# Nanobody design against UPF0102 protein HY074_12455

Our target is UPF0102 protein HY074_12455, from a Deltaproteobacteria bacterium.

Target sequence: MEKKPDLKPGPSTRERGLAAELLVRRHLVAGGFAFIESNFYWKGGELDLIFLDQAGVLVFVEVRSAADDSAWLRYTVSGAKQRRLINTALRYRMIRDFARRLPYRFDMAWVEGTRVEHWKNVLMT

Starting nanobody, numbered sequentially like the target: QVQLVESGGGLVQPGRSLRLSCAASGYDIGNSYTAWYRQAPGKQRELVASIIGKSYIYYADSVKGRFTISRDNGKNTVYLQMNSLKPEDTAVYYCNVGFNEYWGQGTQVTVSS

Structure prediction before any mutation:
């Protein structure tokens, strides 16, 4: 039993990830955040998006999408994932001179279609 | 089509001043990372000063108290006022917006007696 494919293959996981990050970047910049950089990597860790909020706090934003993580509306970060994010952020602050003494936090952005939901302070509470 | 045009470099004697300008088009600098970097011959490019968002300003220790970064959002232009110039300030100065996203072509500053 075979049916003719109705649709072209959708974008790749990487293409969806890049599109989601662009949506989050635009959303947060429109909300008054200053964009610094994206996709900082260090020894097995990654920081998706990095901003400064209007109060001068360095904000690391983890980007999630409905296509990848249907359960992410319920915030849960494993101890290993939390440690990796914190260590990568500490390294970032060490090697970016401007960031060395900034207060910082971790946020999450959930993307569904073109809709962005932003959750503040998703680690260490 | 993002373009960054630096100007204001030149040859000056120690102790003198220069003002660098970076006019941006195709990119709104008011809500992003904006910075001046410099690169001396044989050395790595280094951050000189940055202005992020509304008013968060950073200076490298080597220039603090002598250089001032500022921004005119109406002209979409960032400036670097360089006072009390020293020979060790000799470098090509680069404008950067969006942290490594866009770079100007650079403007030469030479401080020599």
């Amino acid at each position: 039993m075979e049916k003719k494919p109705d649709l072209k293959p959708g974008p790749s996981t990487r293409e969806r990830g890049l599109a989601a990050e662009l949506l989050v970047r635009r959303h947060l910049v429109a909300g008054g955040f200053a964009f610094i950089e994206s996709n900082f990597y260090w020894k097995g860790g990654e920081l998706d998006l990095i901003f400064l909020d209007q109060a001068g706090v360095l904000v690391f934003v983890e980007v999630r999408s409905a296509a990848d993580d249907s359960a992410w509306l319920r915030y849960t970060v494993s101890g290993a994932k939390q440690r990796r994010l914190i260590n990568t952020a500490l390294r970032y602050r060490m090697i970016r001179d401007f960031a060395r003494r900034l207060p910082y936090r971790f946020d999450m952005a959930w993307v569904e279609g073109t809709r962005v939901e932003h959750w503040k302070n998703v680690l260490m509470t | 089509q993002v373009q960054l045009v630096e100007s204001g470099g030149g040859l000056v004697q120690p102790g003198r001043s220069l003002r660098l300008s970076c006019a941006a088009s195709g990119y709104d600098i008011g809500n992003s990372y904006t910075a001046w970097y410099r690169q001396a011959p044989g050395k790595q490019r280094e951050l000189v000063a940055s202005i992020i968002g509304k008013s968060y300003i950073y200076y490298a220790d080597s220039v603090k108290g002598r250089f001032t970064i500022s921004r005119d959002n109406g002209k979409n232009t960032v400036y670097l006022q360089m006072n009390s110039l020293k020979p060790e300030d000799t470098a090509v100065y680069y404008c950067n917006v969006g942290f490594n996203e866009y770079w100007g072509q650079g403007t030469q500053v030479t401080v020599s007696s």

Every structure and outcome here is computed, and none is measured.

## 1. Y56L

We begin in the binder's CDR2, replacing aromatic Y56 with leucine. The starting design, our running best for now, has no reliable placement on the target, so we cannot say what Y56 touches. Grafting Y56L onto it loosens its predicted grip. The variant has no reliable placement either.

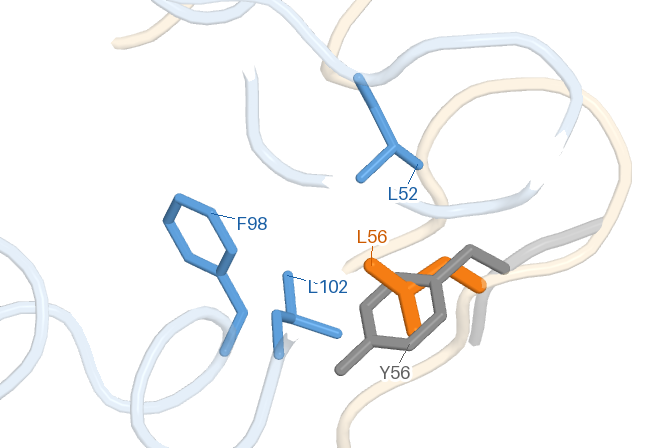
Y56L, old side chain gray and new orange, with target L52, F98 and L102 in blue. In every panel, a dashed line is a polar contact in that particular model; only those that persist from model to model count as bonds in the text.

## 2. Y58L

Now we try the same swap at binder Y58, whose partners are also unknown. Once Y58L is made, the modelled interaction is undermined. The pose stays uncertain, so contacts cannot tell us why.

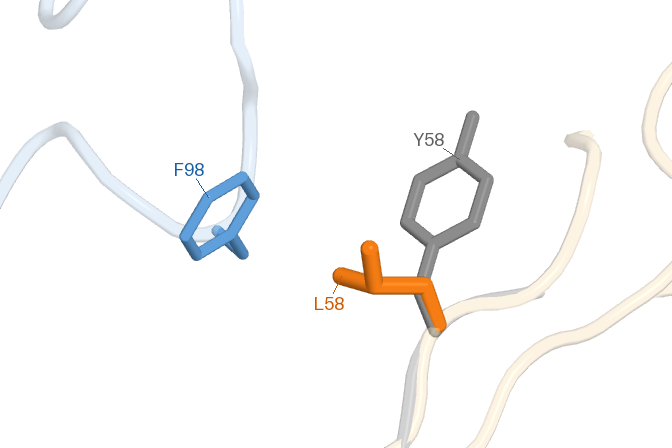
Y58L near target F98, with the old binder overlaid on the new pose.

## 3. I52G/F99W

Here we remove a CDR2 side chain and enlarge a CDR3 ring, neither with known contacts. The binder with I52G/F99W is a weaker predicted hit than the running best. It finds no dependable pose, and either mutation could be responsible.

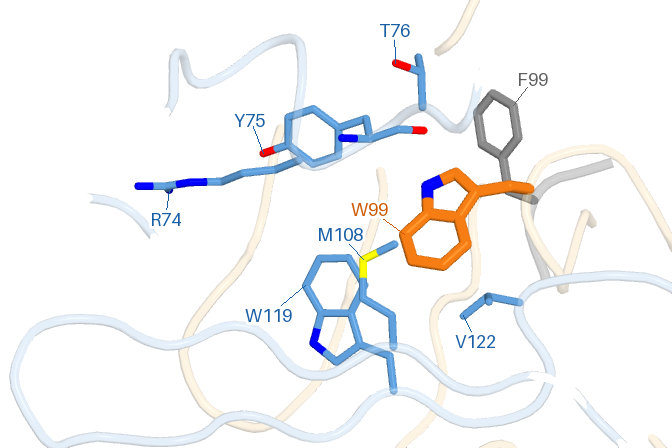
F99W near target Y75, M108 and W119, with the old binder overlaid.

## 4. I52L

Leucine keeps the size of binder I52, still without assigned partners, but moves its branch point. As for I52L, the nanobody ends up binding worse in the prediction. We have no trustworthy interface to explain it.

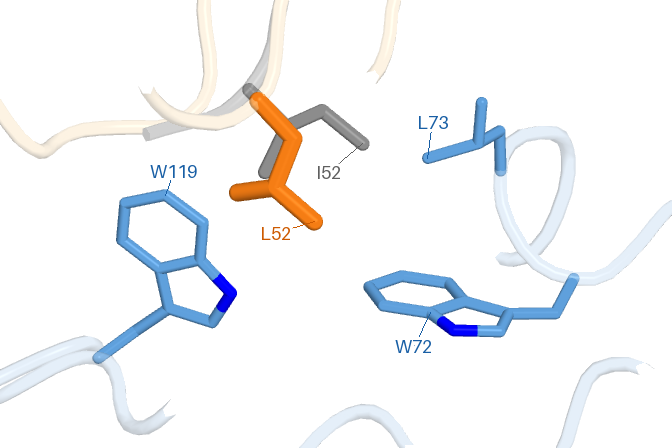
I52L near target W72, L73 and W119, with the old binder overlaid.

## 5. Y33V/G98Q

Next we shrink binder Y33 in CDR1 and give binder G98 in CDR3 a polar side chain. Neither has established contacts. At a quick look, Y33V/G98Q seems to hurt predicted binding, and the placement remains unresolved.

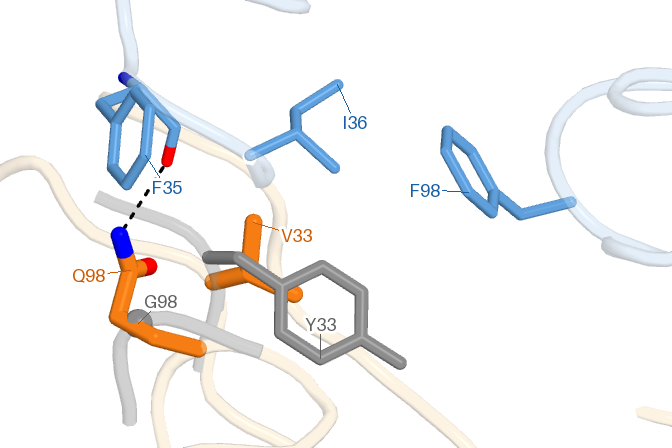
Y33V/G98Q with target F35, I36 and F98.

## 6. Y56K

We return to binder Y56, partners still unknown, and offer a positive charge. Relative to the running best, Y56K is likely detrimental to predicted binding. As with leucine, no clear pose emerges to suggest a reason.

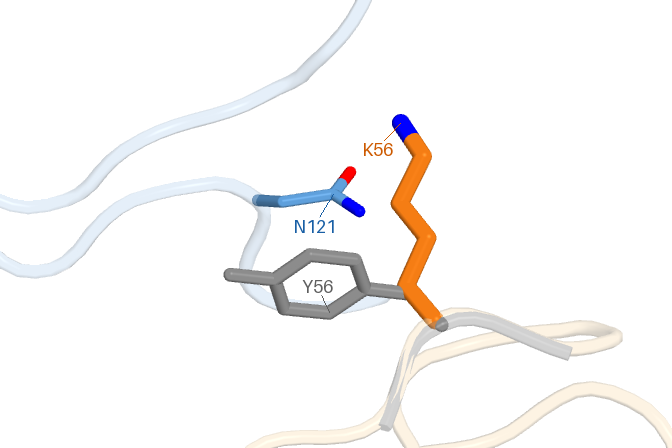
Y56K near target N121, with the old binder overlaid.

## 7. Y27H/Y58R

Two binder tyrosines without defined contacts change together, in CDR1 and CDR2. Grafting Y27H/Y58R onto the running best loosens its modelled grip. The pose is again too uncertain to interpret.

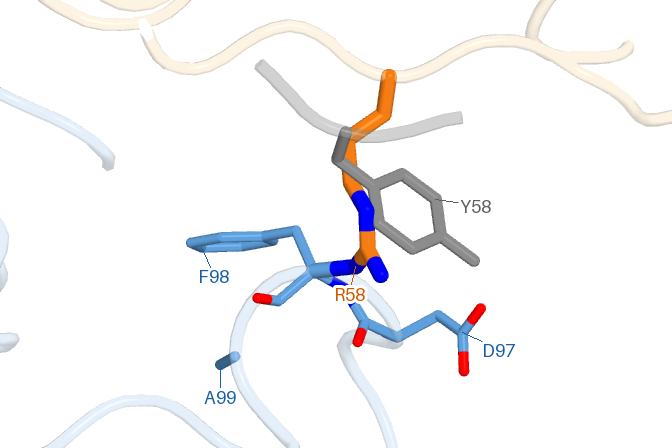
Y58R with target D97, F98 and A99.

## 8. F99Q

Binder F99, also without known partners, trades its ring for a flexible amide. Once F99Q is made, the predicted interaction is greatly strengthened, and this becomes the running best.

Now we have a pose to read. Q99 makes a backbone-to-backbone hydrogen bond with target I36, in a strand, and rests against target I36, E37 and R96. Any residue with a free backbone could offer that bond, so perhaps the slimmer side chain simply lets the loop settle more easily.

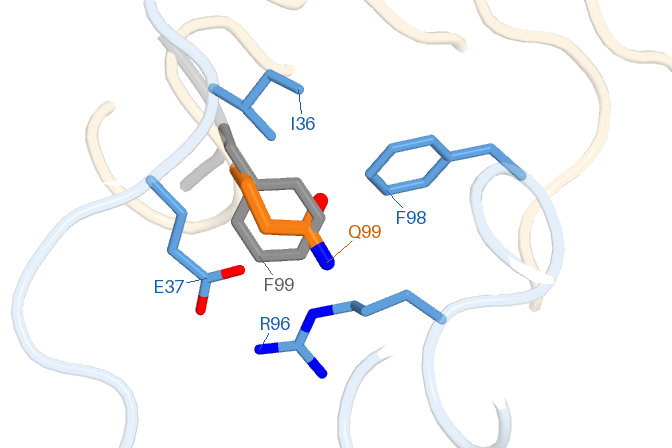
F99Q with target I36, E37, R96 and F98.

## 9. S50T/Q99I

Binder S50, in CDR2, only grazes target F98, while Q99 lies against target I36, E37 and R96. The binder with S50T/Q99I is a far stronger predicted hit, and we carry both mutations forward.

I99 keeps the backbone bond and those neighbors, and now reaches target F98. Binder T50 and L47 also meet that ring, although binder N31 loses its contacts with target V29 and F35. Surrounding an aromatic ring with nonpolar carbon plausibly explains the gain, but we cannot divide the credit.

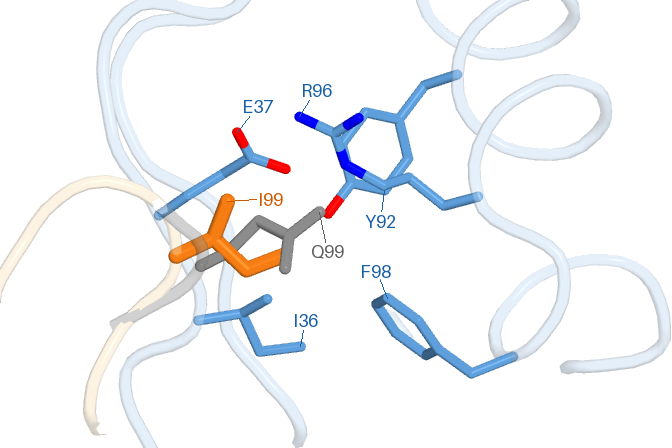
Q99I with target I36, E37, R96 and F98.

## 10. Y33R/I99W

Binder Y33 and I99 both lean on target I36 and F98, and I99 also touches target E37 and R96. As for Y33R/I99W, the nanobody is predicted to bind far worse. The reliable pose disappears. A charge beside that hydrophobic pair, a bulky indole, or both may be responsible.

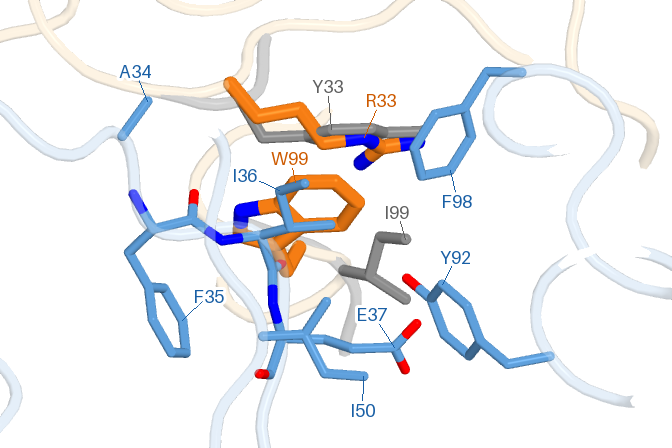
Y33R/I99W overlaid on the earlier pose, with target I36, E37 and F98.

## 11. Y33V

This time binder Y33, spanning target I36 and F98, changes alone. On a quick pass, Y33V seems to hurt predicted binding badly.

Valine still touches target I36 but falls short of F98. Binder L47 and T50 lose that ring too, and I99 loses its backbone bond. Binder N31 regains its contacts and Y56 meets target F98, evidently without compensating. I infer that the tyrosine's reach helps hold the surrounding interface together.

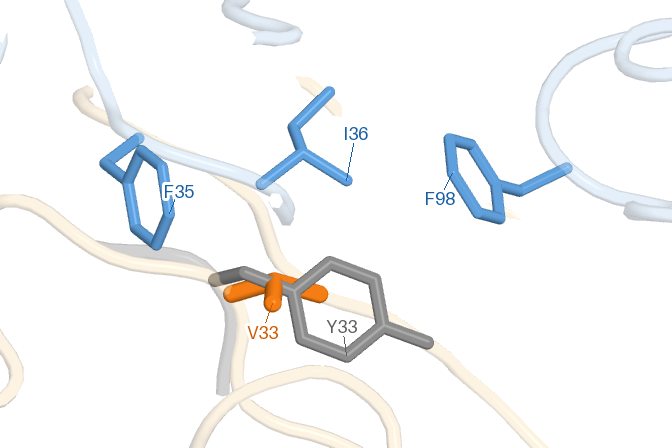
Y33V with target F35, I36 and F98.

## 12. Y33M/I99W

We revisit binder Y33 and I99, which share target I36 and F98. Relative to the running best, Y33M/I99W is likely very detrimental to predicted binding.

Methionine keeps both partners and adds a backbone bond to target F35, and binder N31 recovers its contacts. W99, however, touches only target E37 and R96, having lost the backbone bond and the hydrophobic pair. That suggests tryptophan is too bulky, though methionine may share the blame.

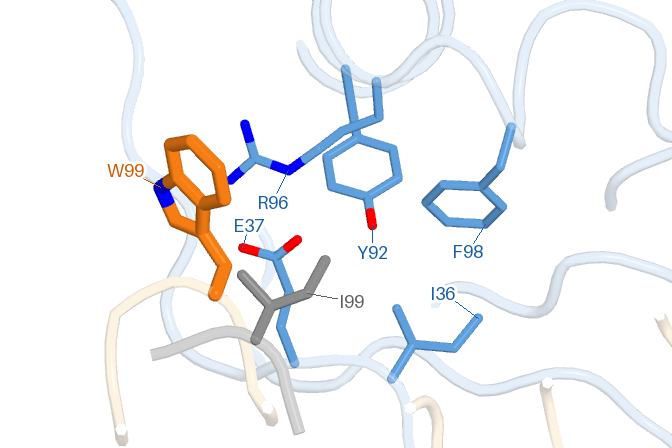
I99W with target I36, E37, R96 and F98.

## 13. S32I/I99L

Binder S32, in CDR1, just brushes target A34 and F35, while I99 sits among target I36, E37, R96 and F98. Grafting S32I/I99L onto the running best improves its predicted grip, so we keep both.

I32 settles against target F35, and L99 preserves the isoleucine's contacts. Binder N31 bonds to the backbone of target F35, and binder Y56 gains target F98 as L47 leaves it. Covering the F35 ring with a hydrophobic side chain is an attractive explanation, but neither mutation is tested alone.

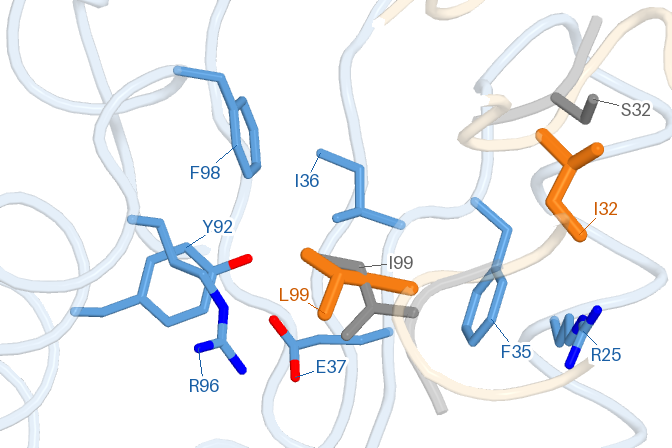
S32I/I99L with target F35, I36, R96 and F98.

## 14. I32L/Y58V

Binder I32 rests on target F35, and binder Y58 on target D97 and F98, in a helix. Once I32L/Y58V is made, the modelled interaction is severely undermined. No dependable pose survives. Valine may be too short to replace the ring, although the reshaped side chain at 32 could matter too.

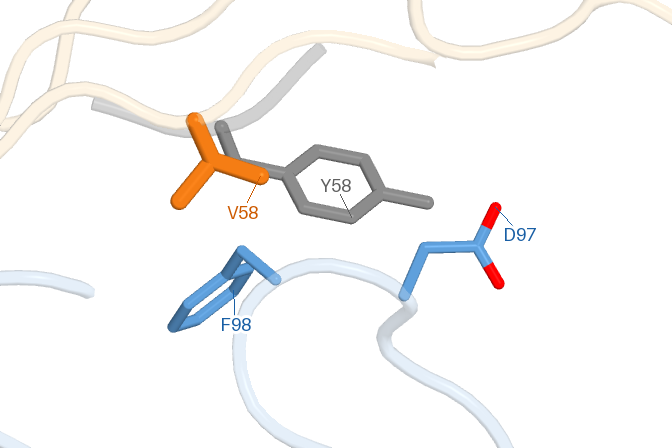
Y58V with target D97 and F98.

## 15. I32E/L99I

We put a charge at binder I32, beside target F35, and return L99, beside target I36 and F98, to isoleucine. The binder with I32E/L99I is a weaker predicted hit than the running best.

E32 still touches target F35 and forms a salt bridge with target R25. I99 keeps the leucine's contacts, and binder E101 gains target F35. But binder N31 loses its backbone bond and Y56 loses target F98. The new charge pair apparently does not make up for that.

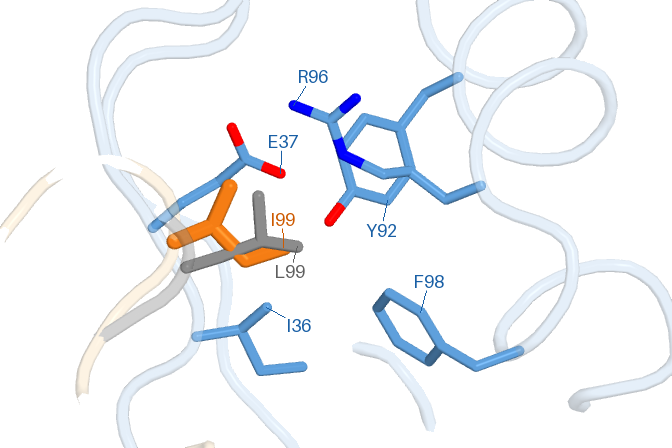
L99I with target I36, E37, R96 and F98.

## 16. L99F/E101Q

In CDR3, binder L99 contacts target I36, E37, R96 and F98, and E101 forms a salt bridge with target R25. As for L99F/E101Q, the nanobody ends up binding worse in the model.

F99 retains the leucine's contacts, so the original ring can fit in this background, and binder N31 gains target V29. Neutral Q101 only skims target R25 and F35. The lost salt bridge is a plausible cost, though we have not isolated it.

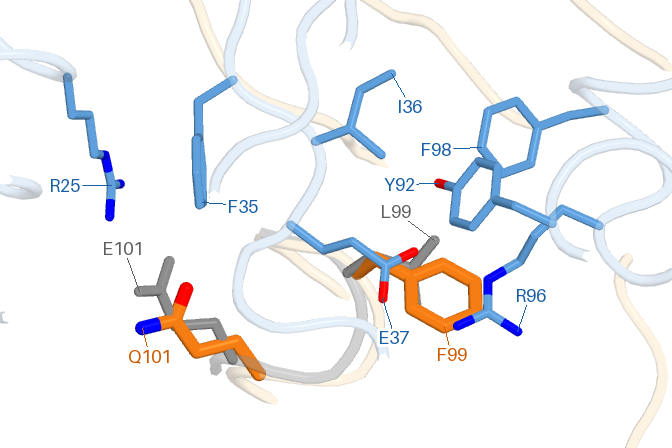
L99F/E101Q with target R25, F35, I36 and F98.

## 17. I32M/I52W

Binder I32 covers target F35, and binder I52 nestles among target I36, L52 and F98. At a quick look, I32M/I52W seems to hurt predicted binding greatly. The placement becomes unreliable. Tryptophan may overfill that hydrophobic site, but we cannot rule out the methionine.

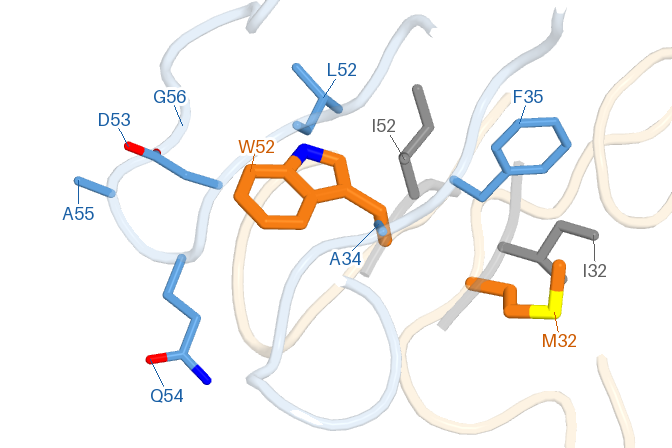
I32M/I52W with target A34, F35 and L52.

## 18. I52E/G53R

Binder I52 touches target I36, L52 and F98, while its neighbor G53 lightly brushes target A34. Relative to the running best, I52E/G53R is likely highly detrimental to predicted binding. The defined pose is lost. Burying a carboxylate among hydrophobic residues is probably costly, and arginine may not fit where glycine sits.

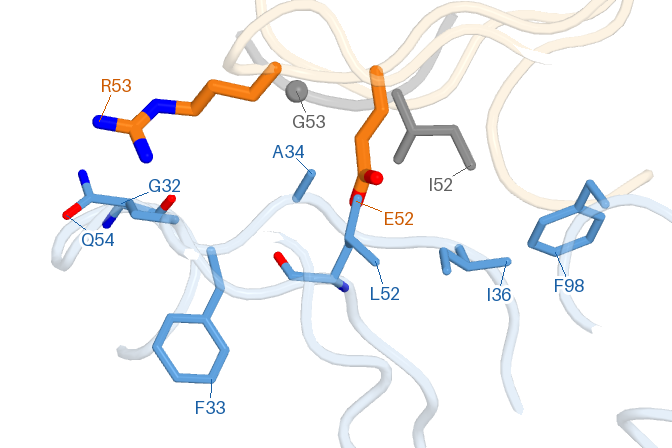
I52E/G53R overlaid on the earlier pose, with target A34, I36, L52 and F98.

## What this target wants

Our best is design 13, carrying S32I/S50T/F99L. It has a confidently modelled interface and is predicted to bind far better than the start.

Final sequence: QVQLVESGGGLVQPGRSLRLSCAASGYDIGNIYTAWYRQAPGKQRELVATIIGKSYIYYADSVKGRFTISRDNGKNTVYLQMNSLKPEDTAVYYCNVGLNEYWGQGTQVTVSS

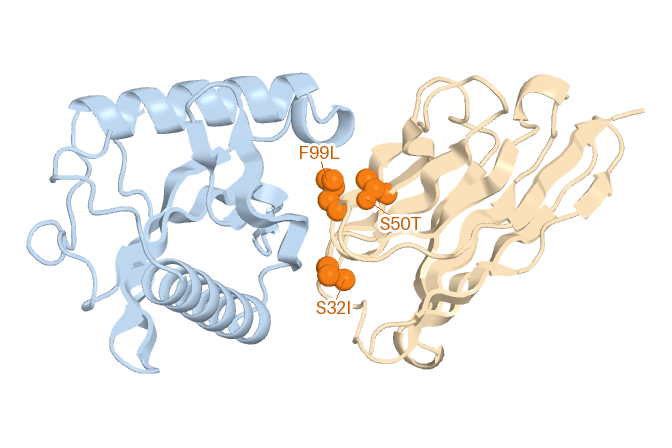
The final complex, target pale blue and binder pale orange, with side chains that differ from the start as orange spheres.

The predictions favor a hydrophobic embrace of target F98 and nearby I36. Binder Y33, I52 and L99 touch both, while T50, Y56 and Y58 further surround F98. Binder Y56 also reaches target L52 and L102 and hydrogen-bonds to the backbone of target F98.

Along the target's strand, they favor backbone pairing, from binder N31 and Y33 to target F35 and from binder L99 to target I36, with binder I32 covering the F35 ring. The polar anchor is target R25, which takes a hydrogen bond from binder Y27 and a salt bridge from binder E101.

So, in the binder, the predictions favor aromatic reach at 33, 56 and 58, medium aliphatic side chains at 32, 52 and 99, threonine at 50 and an acid at 101. They disfavor shortening Y33 and, less certainly because those mutations come in pairs, tryptophan at 52 or 99 and charges at 32, 33 or 52.